# Designing a minibinder against a bis(5'-nucleosyl)-tetraphosphatase

A tryptophan in an arginine-rich loop was the most distinctive residue of this site on the asymmetrical bis(5'-nucleosyl)-tetraphosphatase from Planctomycetia. Beside it ran a strand whose backbone was available for pairing. All structures and outcomes here are model predictions, untested by experiment.

Target sequence: MGKDSEPIRAAGVLLFRQTPGREFLLMRHPDRWDLPKGHLEPGESEEQAALRELEEETGIPREAVRLDPRFRYESRYEVRPRRQPNRWVPKVLAIFLGELVEPHEVHVTEHDSYRWWPWPPQASIQKMAIDPLLKAVADYWQEPLRWGESDGEDLHEDRR

Starting binder, 63 residues: MSEEIASERDGDITYVAVVDADGDLRVEKRDGNDPVEFVDENAEDPRARRFVRRAFAEARRRQ

In silico complex, binder last:
């Protein structure tokens, strides 16, 4: 078989808390929202990687988080890894739902910030990566989202 | 932490090349400032494919 055909695997967490309503955590980069996430290390499960990356990016320890064992969202896209400069490689990003089971402050790097967003969001947040995930969670919880409903346009990956 | 390494505006659309915290280069299409989809070398739009090749070259120079 050809070499380098295997996908790069990454994992992350969409973290929820109750205060008193349900809120979810997004991380802020200068020009986008994202989730705590990163590559799996050798021998890690996706869940282990997701919780490790959450702790590395936010300081929230894994014992403060319970993952929902029935939810796994998958995003697939092409990247060029630093160590393979001559080819595009599929990247598979697995996203798990987490619930914060005790209070913790979020500590981020100096270049990023964060926000706890109310669930459900009142409007589209970001068409790439975020909105499709939130719609998948809404479907999973059977709690339909109402934003942008007049045209009903979904700007998820299958649009192109 | 992600880093933009190249961009190209074409009307209301912008193509942006980003190296993420894992060191992975991706290309995305933005509508205004809103990232709307991923782009790779197999994109149907020749402008997108041309930008992807430029982003590839730029990423190599930064190694």
């Amino acid at each position: 078989m050809g070499k380098d055909s295997e996908p790069i695997r990454a994992a992350g967490v969409l973290l929820f808390r109750q205060t008193p309503g349900r809120e979810f955590l997004l991380m802020r980069h200068p020009d986008r929202w994202d989730l705590p996430k990163g590559h799996l290390e050798p021998g890690e499960s996706e869940e282990q990687a997701a919780l490790r990356e959450l702790e590395e990016e936010t300081g929230i320890p894994r014992e403060a988080v319970r993952l929902d064992p029935r939810f796994r969202y998958e995003s697939r896209y092409e990247v060029r890894p630093r160590r393979q400069p001559n080819r595009w490689v599929p990247k598979v990003l697995a996203i798990f739902l987490g619930e914060l089971v005790e209070p913790h402050e979020v500590h981020v790097t100096e270049h990023d910030s964060y926000r706890w967003w109310p669930w459900p969001p009142q409007a589209s947040i970001q068409k790439m990566a975020i909105d499709p995930l939130l719609k998948a969670v809404a479907d999973y919880w059977q709690e339909p989202l109402r934003w942008g409903e007049s045209d009903g346009e979904d700007l998820h990956e299958d649009r192109r | 932490m992600s880093e933009e390494i190249a961009s190209e505006r074409d009307g209301d659309i912008t193509y942006v090349a980003v190296v993420d915290a894992d060191g992975d280069l991706r290309v995305e299409k933005r509508d205004g400032n809103d990232p709307v989809e991923f782009v790779d070398e197999n994109a149907e739009d020749p402008r997108a494919r041309r930008f992807v090749r430029r982003a590839f070259a730029e990423a190599r120079r930064r190694q």

The binder's third strand paired with the backbone of target Arg80 and Arg82, its fourth strand lay against target Tyr77 and Met128, and its helix faced the loop carrying target Trp88. Each design added binder mutations to the parent, meaning the best design so far, and was compared with it.

## The strand edges and the helix

The first design changed Asp40 to Phe and was disfavored by the calculation. The binder's loop aspartate had rested against target Glu78, so removing a like charge looked sensible. With phenylalanine, however, the model could not place the binder reliably, perhaps because a large ring suited this polar spot poorly.

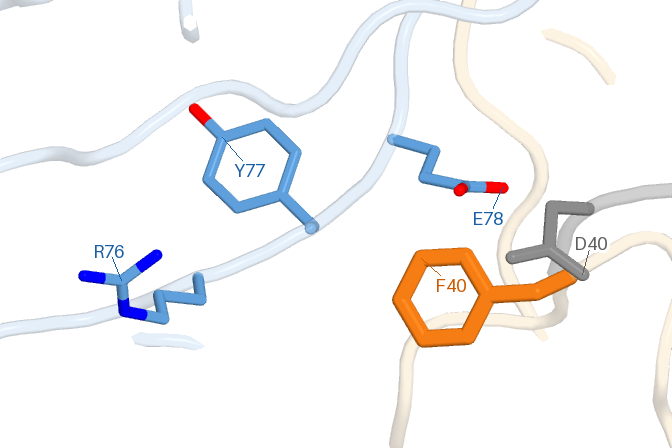
Asp40 to Phe near target Arg76, Tyr77 and Glu78, with the old side chain gray, the new one orange and target residues blue. Here and below, any dashes link polar atoms that lie close in one sampled model; the text goes by what most predictions agree on, which may be fewer bonds.

Arg60 to Tyr outperformed in silico and became the parent. This helix position traded a hydrogen bond to target Asn86 for a glancing contact with target Arg80, while binder Leu25 gained packing against target Trp88. The gain may have come from that repacking, or from removing a positive charge near the target's arginines.

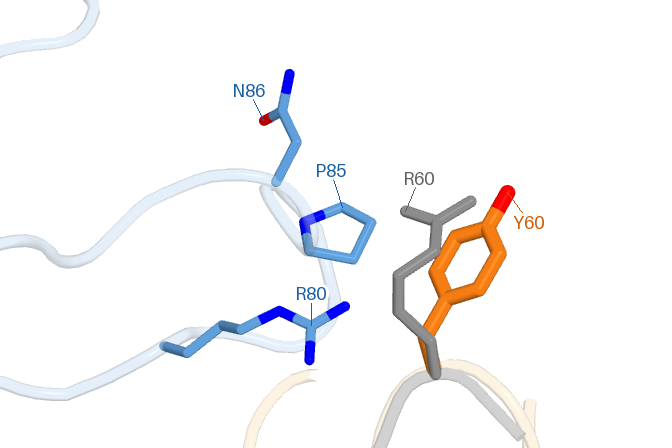
Arg60 to Tyr beside target Arg80, Pro85 and Asn86.

Glu28 to Asp, in the third strand, was computed to be unfavorable. The shorter acid stayed against target Met128 and added a salt bridge to target Arg32, so the contacts did not explain the loss.

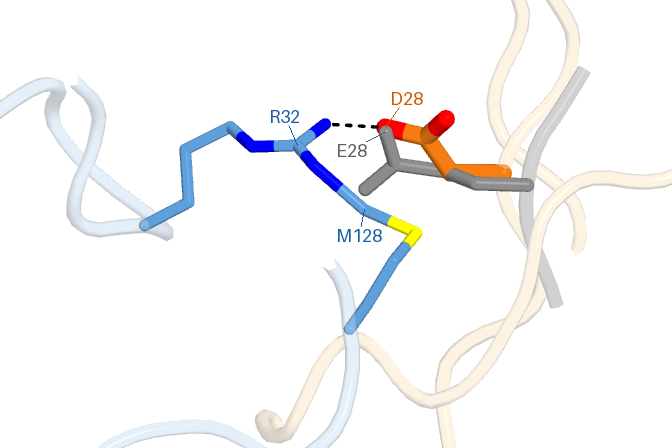
Glu28 to Asp with target Arg32 and Met128.

Tyr60 to Trp underperformed in silico. The larger ring settled against target Pro85, and binder Asp22 no longer sat close to the like charge of target Glu53. Neither change looked harmful, leaving the cause unclear.

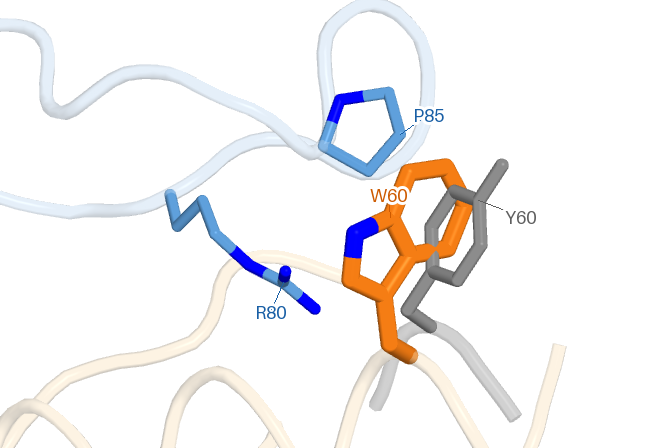
Tyr60 to Trp near target Arg80 and Pro85.

A design combining Ala21 to Gly, Leu25 to Phe and Asp40 to Gly was disfavored by the calculation. Binder Phe25 kept leucine's backbone bond to target Arg80 and its packing with target Arg80 and Trp88. Neither glycine held a steady contact, and binder Phe56 lost target Asn86, although binder Glu41 gained a hydrogen bond to target Trp88. Floppier loops may have been the cost, but no mutation was isolated.

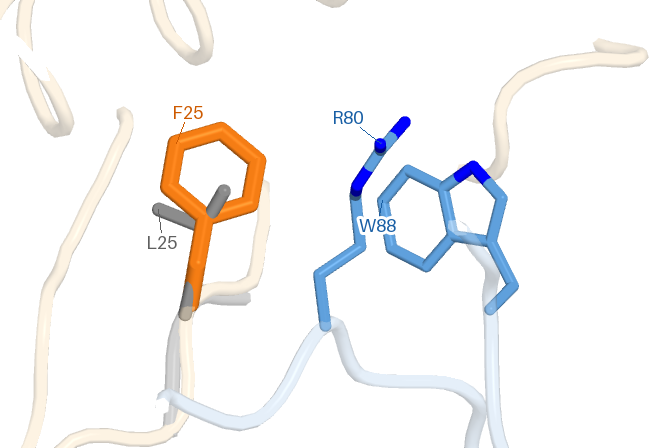
Leu25 to Phe against target Arg80 and Trp88.

Glu28 to Asp together with Phe38 to Ile was computed to be favorable, and both were carried forward. Binder Asp28 still touched target Met128, and Ile38, in the fourth strand, lay against target Tyr77 and Met128 as phenylalanine had. Because Asp28 alone had done worse, the improvement pointed to isoleucine, at least alongside Asp28. A compact, branched side chain may have suited both the strand and this hydrophobic patch.

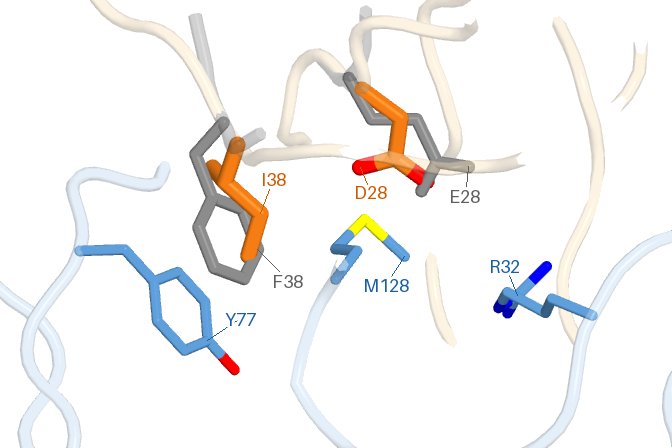
Phe38 to Ile and Glu28 to Asp with target Arg32, Tyr77 and Met128.

## The periphery and the tryptophan loop

Ala6 to Phe with Glu44 to Lys came out about even in silico, so the parent stayed. Neither the strand position nor the loop position contacted the target steadily, before or after. Binder Gln63 lost its contact with target Pro85 at no evident cost.

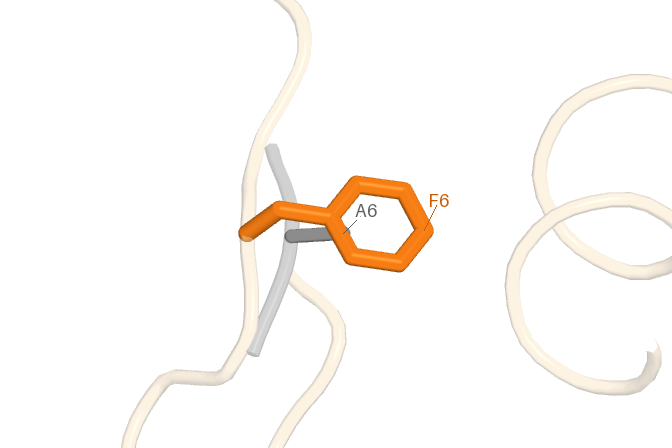
Ala6 to Phe, with no target residue near enough to draw.

The calculation strongly disfavored a design with Leu25 to Asn, Val36 to Ala and Phe56 to Leu, and gave it no dependable placement. In the parent, binder Leu25 and Phe56 had both covered target Arg80 and Trp88, while binder Val36 leaned on target Lys127. Shrinking these side chains and making one polar probably stripped away too much nonpolar surface, though their separate effects were unknown.

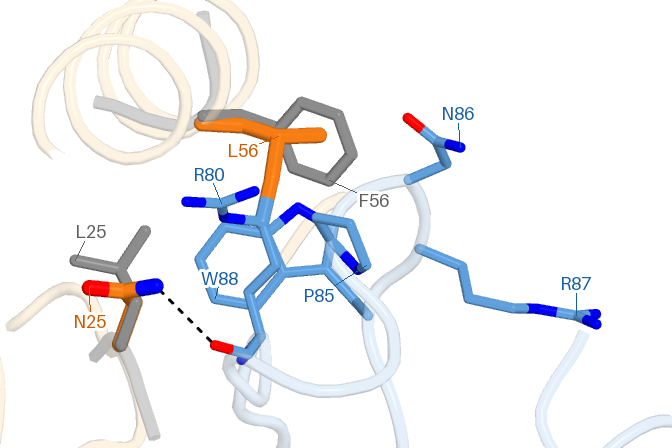
Phe56 to Leu and Leu25 to Asn near target Arg80, Pro85, Asn86, Arg87 and Trp88.

## The acidic residues and their surroundings

Asp22 to Tyr, Asp40 to Gln and Val52 to Arg together outperformed in silico, giving a new parent. In its loop, binder Tyr22 gave up a salt bridge to target Lys91 but stayed against target Gly38 and His39, and replaced a like-charge approach to target Glu53 with a hydrogen bond.

Binder Gln40 likewise removed an acid beside target Glu78, bonding to that residue's backbone and resting on target Tyr77. From the helix, binder Arg52 kept valine's contact with target Trp88 and added a salt bridge to target Glu78. All three plausibly complemented the target's acids better, but none could be credited alone.

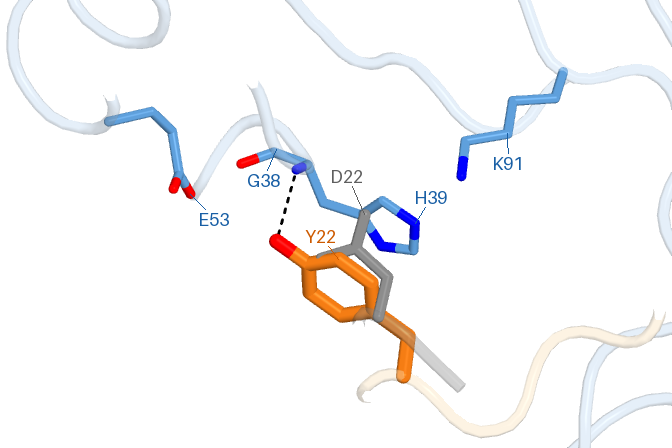
Asp22 to Tyr among target Gly38, His39, Glu53 and Lys91.

Combining Asp28 to Tyr, Gln40 to Glu and Tyr60 to Val was computed to be highly unfavorable. Binder Tyr28 kept contact with target Met128, but Glu40 lost the backbone bond to target Glu78 and Val60 lost target Pro85. The salt bridge from binder Arg30 to target Asp31 also disappeared. Returning an acid to position 40 was one plausible contributor.

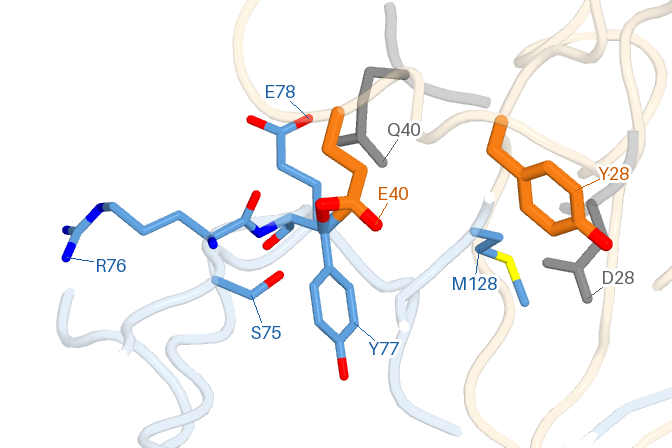
Gln40 to Glu and Asp28 to Tyr near target Arg76, Tyr77, Glu78 and Met128.

Asp20 to Trp, in the second strand, underperformed badly in silico. The aspartate had formed a salt bridge with target Lys91, and with tryptophan the binder's position became uncertain. Losing the charge pair, adding bulk, or both could have been responsible.

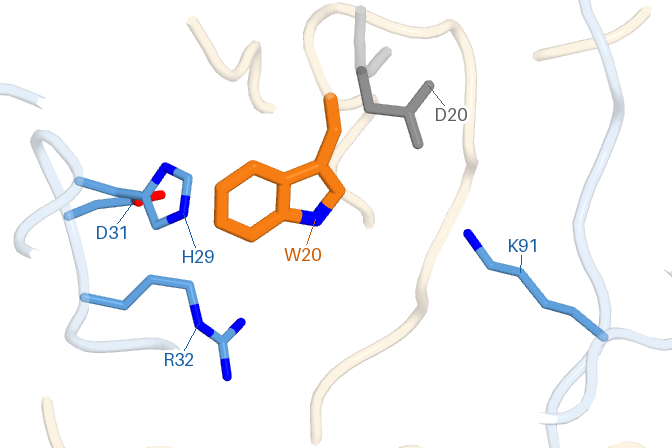
Asp20 to Trp near target His29, Asp31, Arg32 and Lys91.

Gly23 to Tyr with Ile38 to Glu was heavily disfavored by the calculation, and no trustworthy complex emerged. Binder Gly23 had paired with the backbone of target Arg82, where a side chain may not have fitted. Glutamate, meanwhile, put a charge where isoleucine had met target Tyr77 and Met128. Either might have been enough.

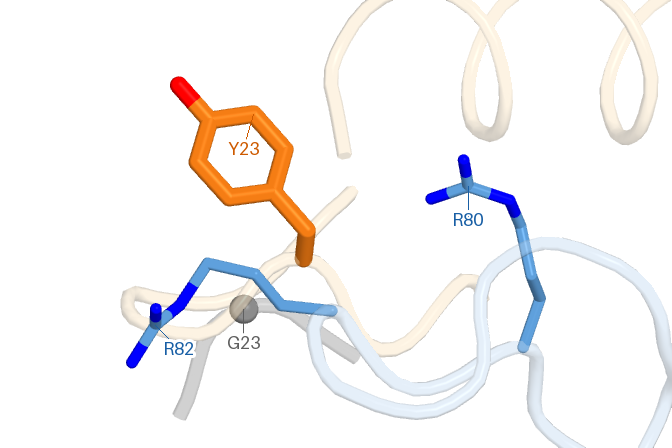
Gly23 to Tyr, laid onto the parent's pose, beside target Arg80 and Arg82.

Gln40 to Val was computed to be very unfavorable, again without a reliable binding mode. Valine's side chain could not replace glutamine's hydrogen bond to the backbone of target Glu78. Together with the phenylalanine result, this suggested that the position wanted a polar side chain.

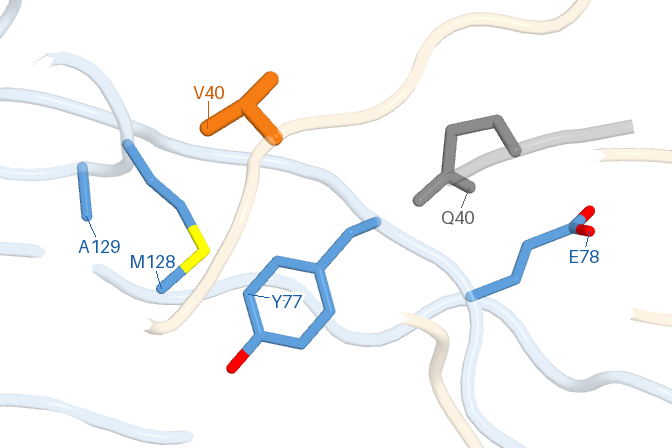
Gln40 to Val, laid onto the parent's pose, near target Tyr77, Glu78, Met128 and Ala129.

## The helix face and the third strand

Phe56 to Met made little difference in silico, and phenylalanine was kept. Methionine reached the same target residues, Arg80, Asn86, Arg87 and Trp88, suggesting that a long nonpolar side chain could stand in for the ring.

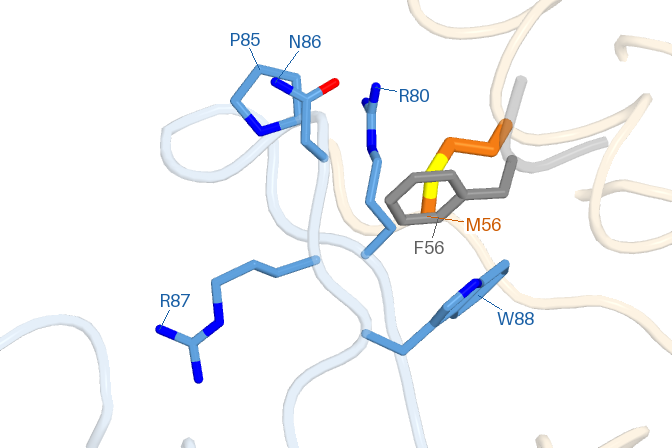
Phe56 to Met against target Arg80, Pro85, Asn86, Arg87 and Trp88.

A design carrying Tyr22 to Thr, Arg26 to Asp and Tyr60 to Gln underperformed by a wide margin in silico. Binder Thr22 bonded to target His39 and Lys91 but lost target Glu53, and Asp26 only grazed target Tyr77, which arginine had lain against. Binder Gln60 swapped target Pro85 for hydrogen bonds to target Arg80 and Asn86. Binder Gly23 also lost its backbone pairing, and binder Leu25 left target Trp88. The new polar contacts apparently could not offset those losses.

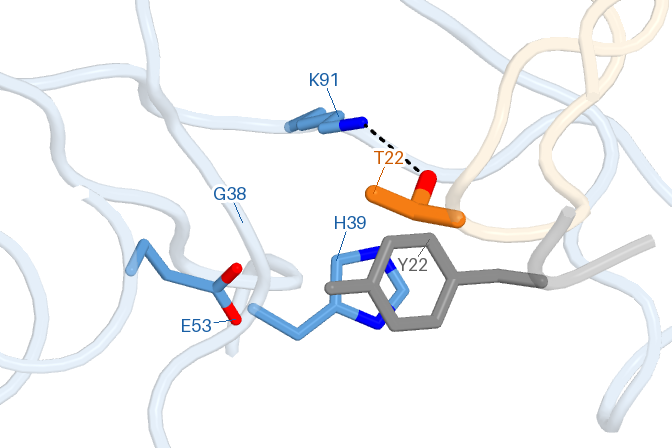
Tyr22 to Thr with target Gly38, His39, Glu53 and Lys91.

The calculation strongly disfavored Tyr22 to Ala, Arg26 to Glu and Glu37 to Tyr in combination, leaving the binder's placement unresolved. Alanine could not reproduce tyrosine's bond to target Glu53, and binder Glu37 had only brushed target Met128. An acid at position 26 should have eased repulsion from target Arg32, yet both designs containing one fared far worse. Both also removed binder Tyr22, so the causes could not be separated.

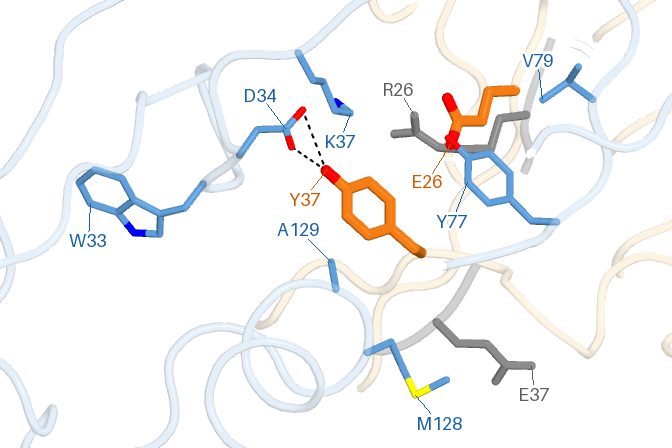
Arg26 to Glu and Glu37 to Tyr near target Trp33, Asp34, Lys37, Tyr77, Val79 and Met128.

## What this target wants from a binder

The best design overall combined Asp22 to Tyr, Glu28 to Asp, Phe38 to Ile, Asp40 to Gln, Val52 to Arg and Arg60 to Tyr. It far outperformed the starting binder in silico, with a confidently predicted interface.

Final sequence: MSEEIASERDGDITYVAVVDAYGDLRVDKRDGNDPVEIVQENAEDPRARRFRRRAFAEAYRRQ

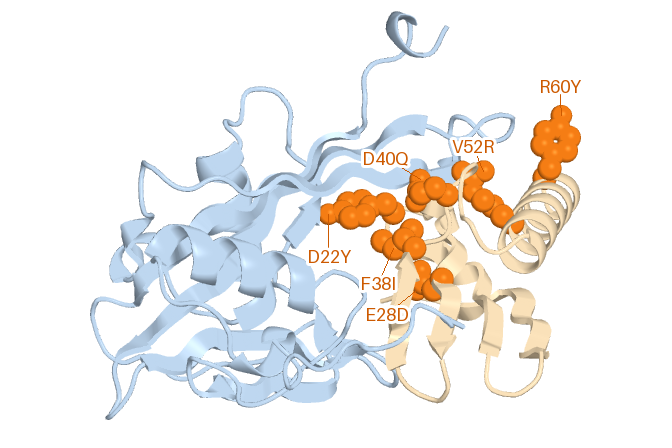
The final complex, with the target pale blue, the binder pale orange and side chains that differ from the start as orange spheres.

The predictions favored a binder that paired with the target's backbone through Gly23, Leu25 and Pro35 and surrounded that pairing with nonpolar side chains. Binder Leu25 and either Phe or Met at 56 covered target Arg80 and Trp88, while binder Ile38 met target Tyr77 and Met128. At binder position 60, tyrosine was preferred to arginine or tryptophan.

Among polar contacts, they favored keeping binder Asp20, which joined Asp24 in pairing with target Lys91. Binder Tyr22, Gln40 and Arg52 were favored as a set, offering hydrogen bond donors and a positive charge toward target Glu53 and Glu78.

The clearest things to avoid were tryptophan at binder position 20 and phenylalanine or valine at 40. Combined mutations also cautioned, less definitely, against bulk at 23, acids at 26, 38 or 40, and trimming side chains at 22, 25 and 56.